Student: A leucine on one of the target's helices sits ringed by binder side chains. The target is a dinitrogenase iron-molybdenum cofactor biosynthesis protein from a Candidatus Lokiarchaeota archaeon, and the binder is a nanobody, numbered sequentially rather than by an antibody scheme.

Target: MRKIIAIPANGPDLSDTISEHFGHCNYYLGVQINEDQTFEKTFSIQNNGHTGCMEPVMNLINKSVTEVIVGGIGGRPYMGFIQLGIPLNQGIVGRTVRENVELFINGKLTPLKDASCGGDPTHTHN

Starting nanobody: DVQLQESGGGLVQAGGSLRLSCAASGSITLSDVAGWWRQAPGKEREFVARILGDGSTFLADSVKGRFTISIDSAENTLALQMNRLKPEDTAVYYCFAFVERWYWGQGTQVTVSS

Folding the sequences together gives this model.
Amino acid sequence: MRKIIAIPANGPDLSDTISEHFGHCNYYLGVQINEDQTFEKTFSIQNNGHTGCMEPVMNLINKSVTEVIVGGIGGRPYMGFIQLGIPLNQGIVGRTVRENVELFINGKLTPLKDASCGGDPTHTHN
Amino acid sequence: DVQLQESGGGLVQAGGSLRLSCAASGSITLSDVAGWWRQAPGKEREFVARILGDGSTFLADSVKGRFTISIDSAENTLALQMNRLKPEDTAVYYCFAFVERWYWGQGTQVTVSS
Repeated sequence: MRKIIAIPANGPDLSDTISEHFGHCNYYLGVQINEDQTFEKTFSIQNNGHTGCMEPVMNLINKSVTEVIVGGIGGRPYMGFIQLGIPLNQGIVGRTVRENVELFINGKLTPLKDASCGGDPTHTHN
Repeated sequence: DVQLQESGGGLVQAGGSLRLSCAASGSITLSDVAGWWRQAPGKEREFVARILGDGSTFLADSVKGRFTISIDSAENTLALQMNRLKPEDTAVYYCFAFVERWYWGQGTQVTVSS
């Protein structure tokens, strides 16, 4: 099955570094990983601000995103991805999108499993 | 106020089928994303399936090929068709929807006997 990976980034290209922030990044990049392990950028969404913490999550699932690589993520969007069944992976800040995708393909990124956001994942905090 | 209400749970023998429904009341339209979670006794909640407003679906690996998720737009209801049920499918099934904020149902029990 093909994978479409979303990555918050500081610029629109695979050569740009990943963002430290999911919600306040400059761009959301989409990367399709093919069956032969090749990959290409399939979309770039400029982040022009948003009205809520779930808006970028919804925008990404509407692009058929299957997994996410993040440098950092707040509790509400984290819980949103978890509630929608989208796995998250801890990216390496300071590295490019391309480097992080290569690490992902080779199984070198750690899954983000921290449920430190508290509570039942079916409830949101105000 | 918007509420989600599940129905269709019950007791079924292994290999059987069951259809869950989730009715959205009030002013909510199941237009953005809706889906199902389940929780077995003593276990963490498990994602089951979601459907988007454009009709695209995603199912957890544990239920792929056995479960189907759908929305009936005319009835404003979410459905989960569960086929070839196994004892490990025994759980309380919760529907959810996101429309500007999250909504959750109260849950319906599904028990699959061996």

What surrounds that leucine?

Tutor: That is target Leu84, met by binder Val33, Phe47, Arg50, Phe96 and Trp102. Nearby, the target offers greasy Met54, Met58 and Ile61, and polar Gln83. All structures here are modelled, and every binding outcome is a prediction drawn from them, not a measurement.

Student: How does the first round's change, Ser56→Arg in CDR2, rank against the start?

Tutor: Level with it in predicted binding. Serine has no steady contact, while arginine hydrogen-bonds to target Ser64 and the backbone of Asn62, and the pose shifts. Such bonds may only replace bonds to water. The start remains the working design.

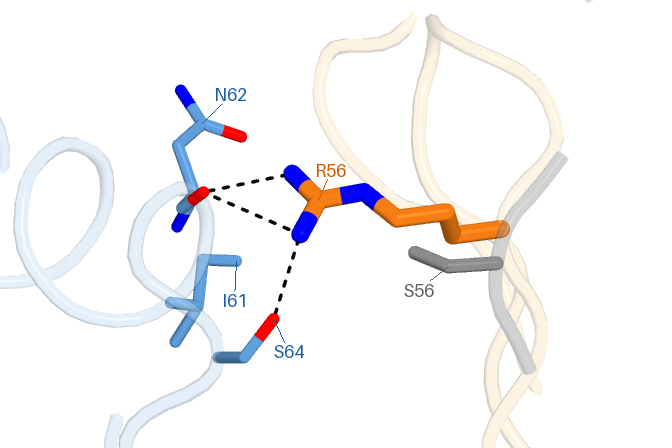
Ser56→Arg is shown with the old side chain gray, the new one orange, and target Ile61, Asn62 and Ser64 blue. Here and below, any dashes link polar atoms that lie close in one sampled model; only those that persist from model to model count as bonds in the text.

Student: Do Asp32→Tyr in CDR1 and Trp102→His in CDR3 together improve recognition?

Tutor: No, predicted recognition worsens. Asp32 only grazes target Met58, but Trp102 lies against Met54, Gln83 and Leu84 and hydrogen-bonds to Gln83. The variant has no reliable pose. Smaller, more polar histidine may cover that patch poorly, though either change could be responsible.

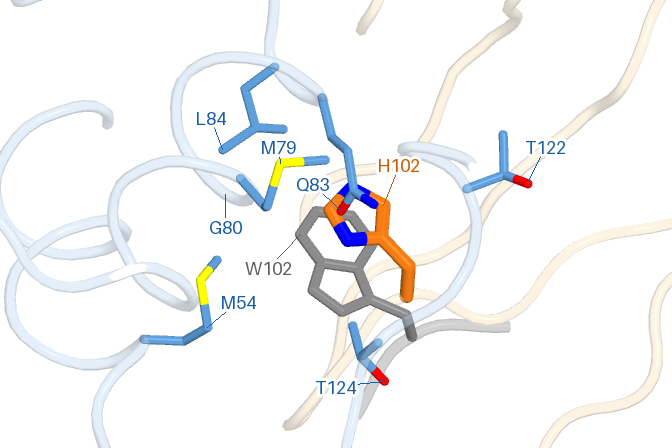
Trp102→His is overlaid on the earlier pose, near target Met54, Gly80, Gln83 and Leu84.

Student: Is the nanobody a worse binder after Ile28→Gly in CDR1?

Tutor: Yes, it is predicted to bind worse, and its placement becomes uncertain. Ile28 makes no lasting contact with the target, so contacts don't explain this.

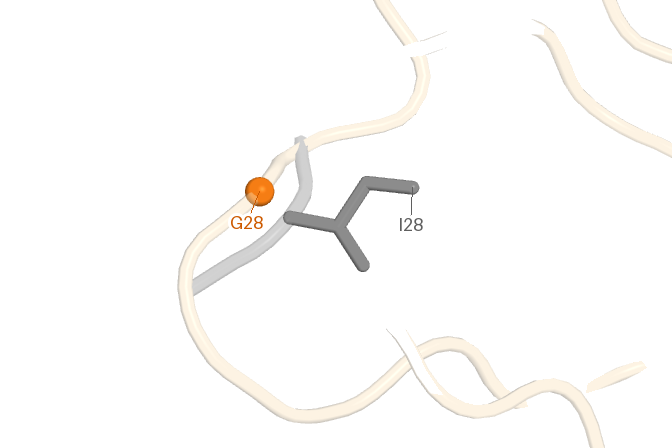
Ile28→Gly is overlaid on the earlier pose, with no target residue close enough to draw.

Student: Where does Phe96→Met in CDR3 rank?

Tutor: Below the working design, by prediction. Phe96 rests against target Leu84, and with methionine no dependable pose emerges. Both are hydrophobic, so a rigid, flat ring may support the leucine better than a flexible chain.

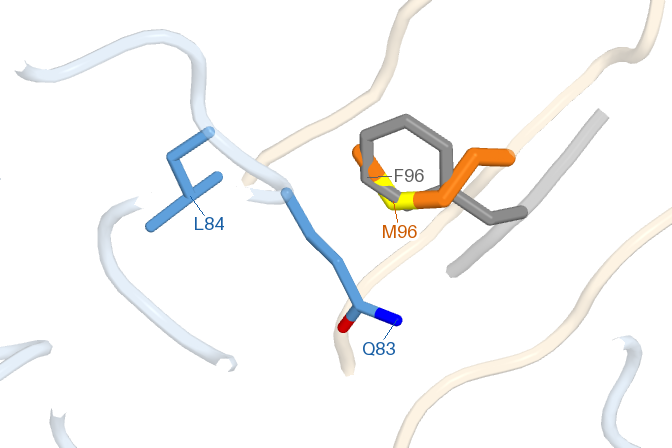
Phe96→Met appears beside target Gln83 and Leu84.

Student: Does Thr57→Pro in CDR2 improve recognition?

Tutor: Yes, predicted recognition improves, and Pro57 enters the working design. Neither residue steadily touches the target, so contacts offer no explanation. Proline restricts the backbone and might steady the loop.

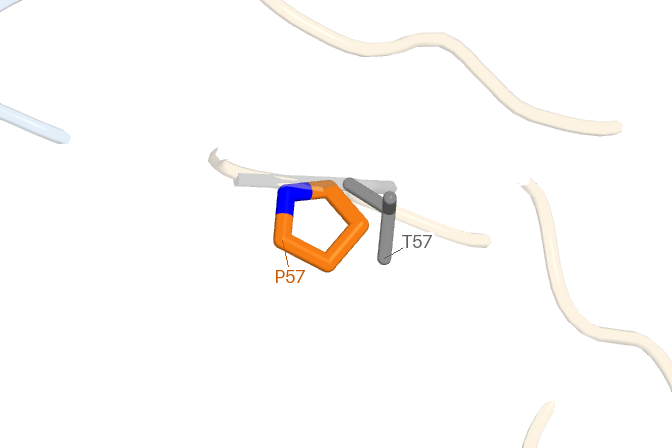
Thr57→Pro is shown with no target residue close enough to draw.

Student: Is binding worse after Arg50→Met in CDR2 with Phe96→Gly?

Tutor: Yes, it is predicted to be far worse, with no settled pose. Arg50 hydrogen-bonds to the backbone of target Leu84 and leans on Leu84 and Ile86. Methionine's side chain cannot donate that bond, and glycine removes the ring beside Leu84. This round cannot separate the two losses.

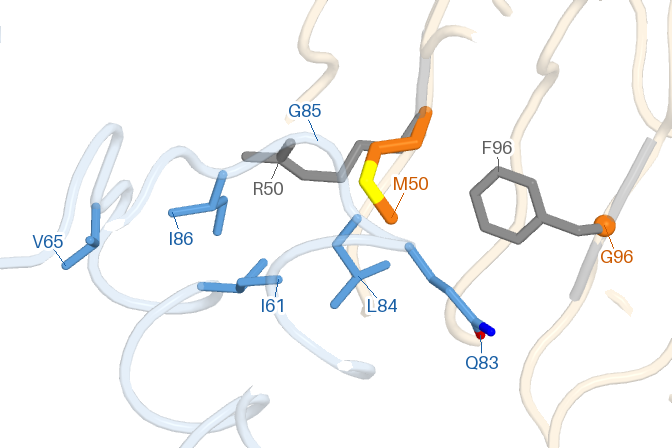
Arg50→Met and Phe96→Gly are overlaid on the earlier pose, near target Ile61, Gln83, Leu84 and Ile86.

Student: How does Phe58→Leu in CDR2 with Trp102→Asn rank?

Tutor: Far below the working design in predicted binding. Binder Phe58 touches target Met1, and Trp102 covers Met54, Gln83 and Leu84. The variant cannot be placed reliably. Small, polar asparagine seems ill suited to that largely greasy patch, but the leucine may share the blame.

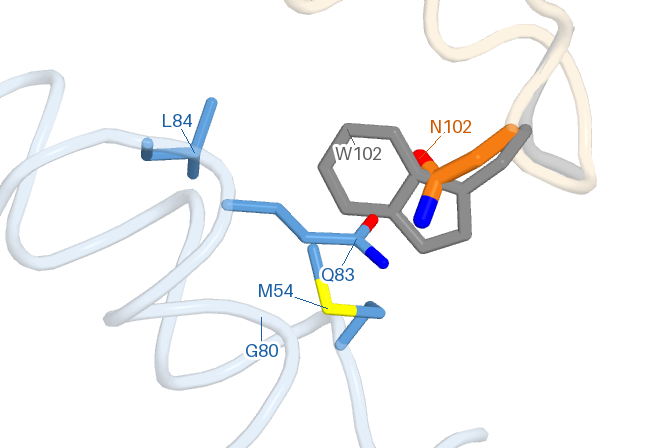
Trp102→Asn is overlaid on the earlier pose, near target Met54, Gly80, Gln83 and Leu84.

Student: Do Arg50→Leu and Leu52→Ile, both in CDR2, improve recognition?

Tutor: No, predicted recognition worsens greatly, and the pose is unresolved. Leucine cannot reproduce Arg50's bond to the target's Leu84 backbone. Leu52 sits against target Ile61, and isoleucine, branching nearer the backbone, might fit differently. Either could matter.

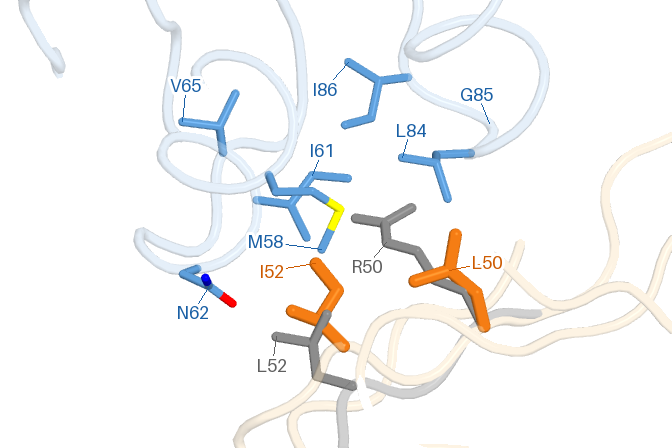
Arg50→Leu and Leu52→Ile are overlaid on the earlier pose, near target Met58, Ile61, Leu84 and Ile86.

Student: Is it a worse binder after Trp102→Phe?

Tutor: No, it is predicted to bind far better, and Phe102 joins Pro57 in the working design. Phenylalanine keeps the packing against target Met54, Gln83 and Leu84 and adds Gly80. Trp102's hydrogen bond to Gln83 goes, but framework Trp104 gains one to that residue. Glycine leaves a helix surface open, so the smaller ring plausibly settles closer.

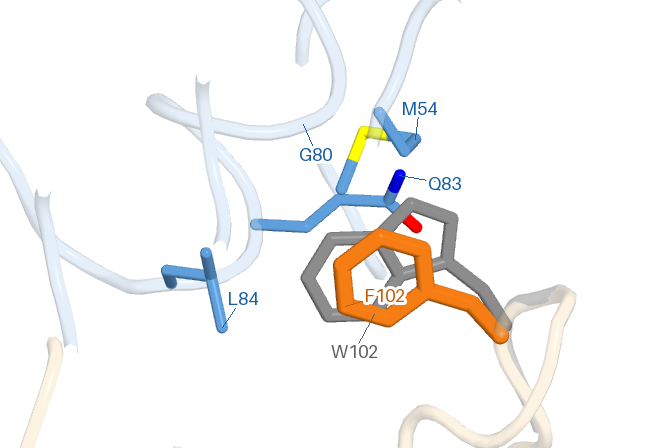
Trp102→Phe appears near target Met54, Gly80, Gln83 and Leu84, with the old binder overlaid on the new pose.

Student: Where does Ile28→Gly rank on this background?

Tutor: About level in predicted binding, so Ile28 stays. Neither residue holds a target contact. The same change hurt earlier; perhaps the revised interface tolerates a looser CDR1, though the contacts don't show why.

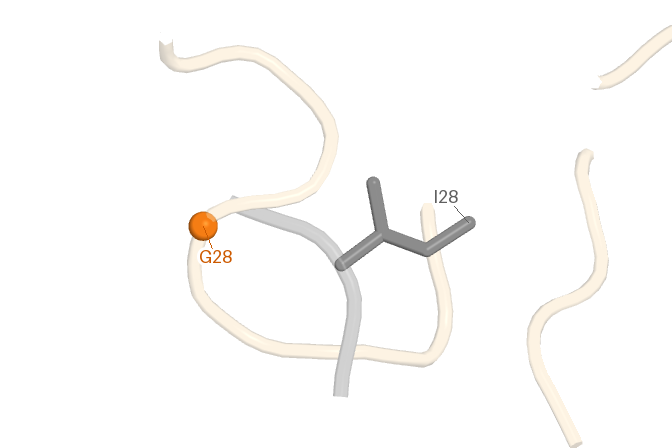
Ile28→Gly appears with the old binder overlaid on the new pose and no target residue close enough to draw.

Student: Does Phe102→Leu improve recognition?

Tutor: No, predicted recognition worsens sharply. The ring spans target Met54, Gly80, Gln83 and Leu84, whereas leucine yields no trustworthy pose. Since phenylalanine also beats tryptophan, this patch appears to suit a flat, nonpolar ring of moderate size.

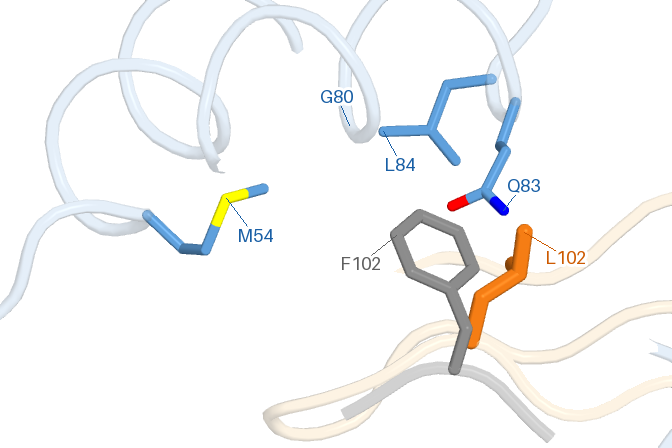
Phe102→Leu appears beside target Met54, Gly80, Gln83 and Leu84.

Student: Is binding worse after Phe98→Val in CDR3?

Tutor: Yes, far worse in the prediction. Phe98 reaches target Met54 and Met58, but valine reaches only Met58. Binder Arg50 and Leu52 also lose their packing against target Ile61, and Trp104 loses its bond to Gln83. Aromatic rings pair well with methionine, and this one may help seat the whole binding face.

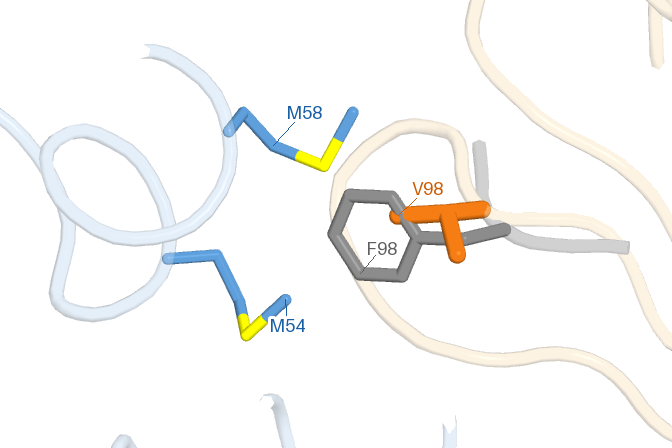
Phe98→Val appears beside target Met54 and Met58.

Student: How does Arg50→Leu rank on its own?

Tutor: Far below the working design, by prediction. Arg50 now lies along target Ile61 and Ile86 while bonding to the Leu84 backbone, and the leucine variant finds no convincing pose. Even among greasy neighbours, this position seems to need arginine's reach and hydrogen-bonding tip.

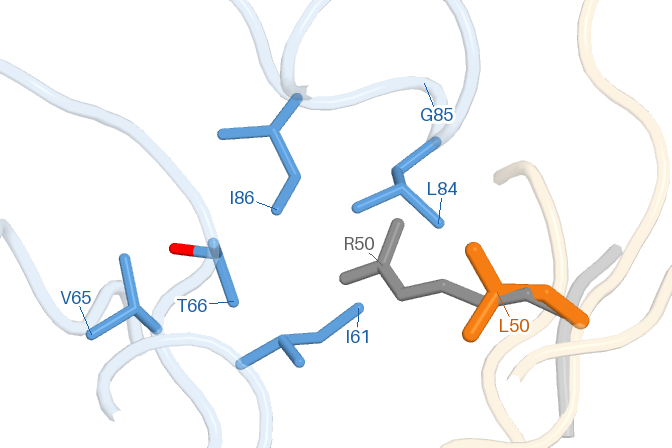
Arg50→Leu is overlaid on the earlier pose, near target Ile61, Val65, Leu84 and Ile86.

Student: Does Phe96→Tyr improve recognition?

Tutor: No, predicted recognition is far worse. Phe96 presses against target Leu84, and adding a hydroxyl leaves the pose uncertain. That group may be crowded, or buried without a partner. With methionine also faring poorly, both shape and nonpolar character seem to count.

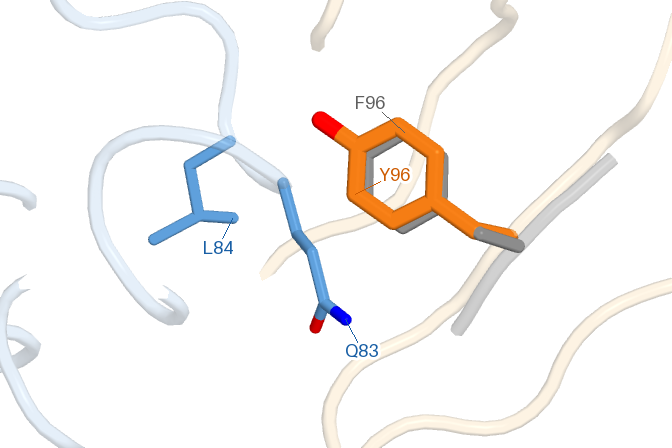
Phe96→Tyr appears beside target Gln83 and Leu84.

Student: Is it a worse binder after Asp32→Gln?

Tutor: No, it is expected to bind about the same, so Asp32 stays. Either side chain merely brushes target Met58, suggesting that the negative charge matters little here.

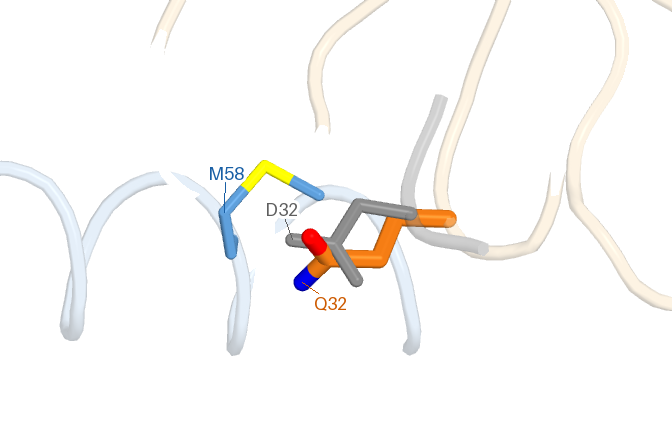
Asp32→Gln appears beside target Met58.

Student: Where does Ala34→Ser in CDR1 with Phe98→Tyr rank?

Tutor: Above the working design in predicted binding, and both changes are kept. Tyrosine preserves the ring's packing against target Met54 and Met58, while position 34 has no steady contact before or after. These unchanged contacts don't explain the gain, and neither change can take the credit alone.

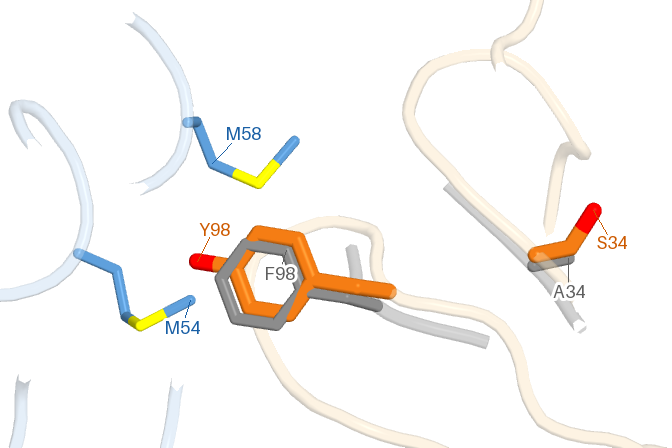
Phe98→Tyr and Ala34→Ser are shown with target Met54 and Met58.

Student: Which design comes out best overall?

Tutor: The one carrying Ala34→Ser, Thr57→Pro, Phe98→Tyr and Trp102→Phe. It is predicted to bind far better than the start, with a confidently modelled interface.

Final nanobody: DVQLQESGGGLVQAGGSLRLSCAASGSITLSDVSGWWRQAPGKEREFVARILGDGSPFLADSVKGRFTISIDSAENTLALQMNRLKPEDTAVYYCFAYVERFYWGQGTQVTVSS

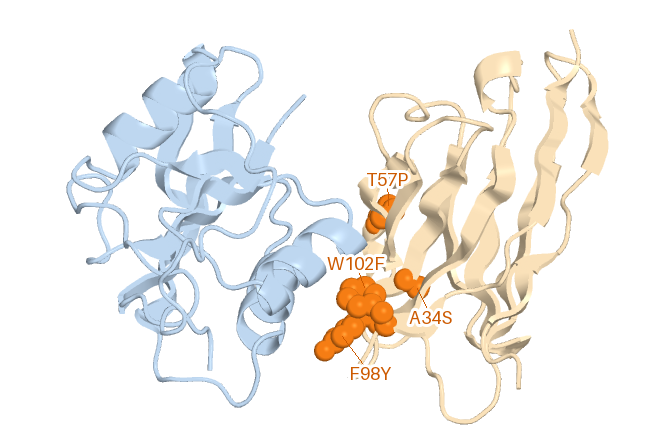
The whole final complex shows the target in pale blue and the binder in pale orange, with side chains that differ from the start as orange spheres.

Student: So what does this target want from a binder?

Tutor: The predictions favor well-fitted aromatic rings against its helices: phenylalanine at 96 on target Leu84, phenylalanine at 102 across Met54, Gly80, Gln83 and Leu84, and a ring at 98 over Met54 and Met58. They also favor arginine at 50, which in the final model lies against target Ile61 and Ile86 and bonds to the backbones of Val65 and Leu84. Binder Val33, Trp37, Phe47 and Trp104 surround target Gln83 and Leu84, though no round varies them. Pro57 helps without a steady contact, and Ser34 with Tyr98 helps as a pair.

They give no reward for Arg56 or Gln32, and they disfavor leucine at 50 or 102, valine at 98, and methionine or tyrosine at 96. Hydrophobicity alone appears insufficient here, so the predictions favor keeping arginine's backbone bonds and matching each ring's size and polarity to its patch.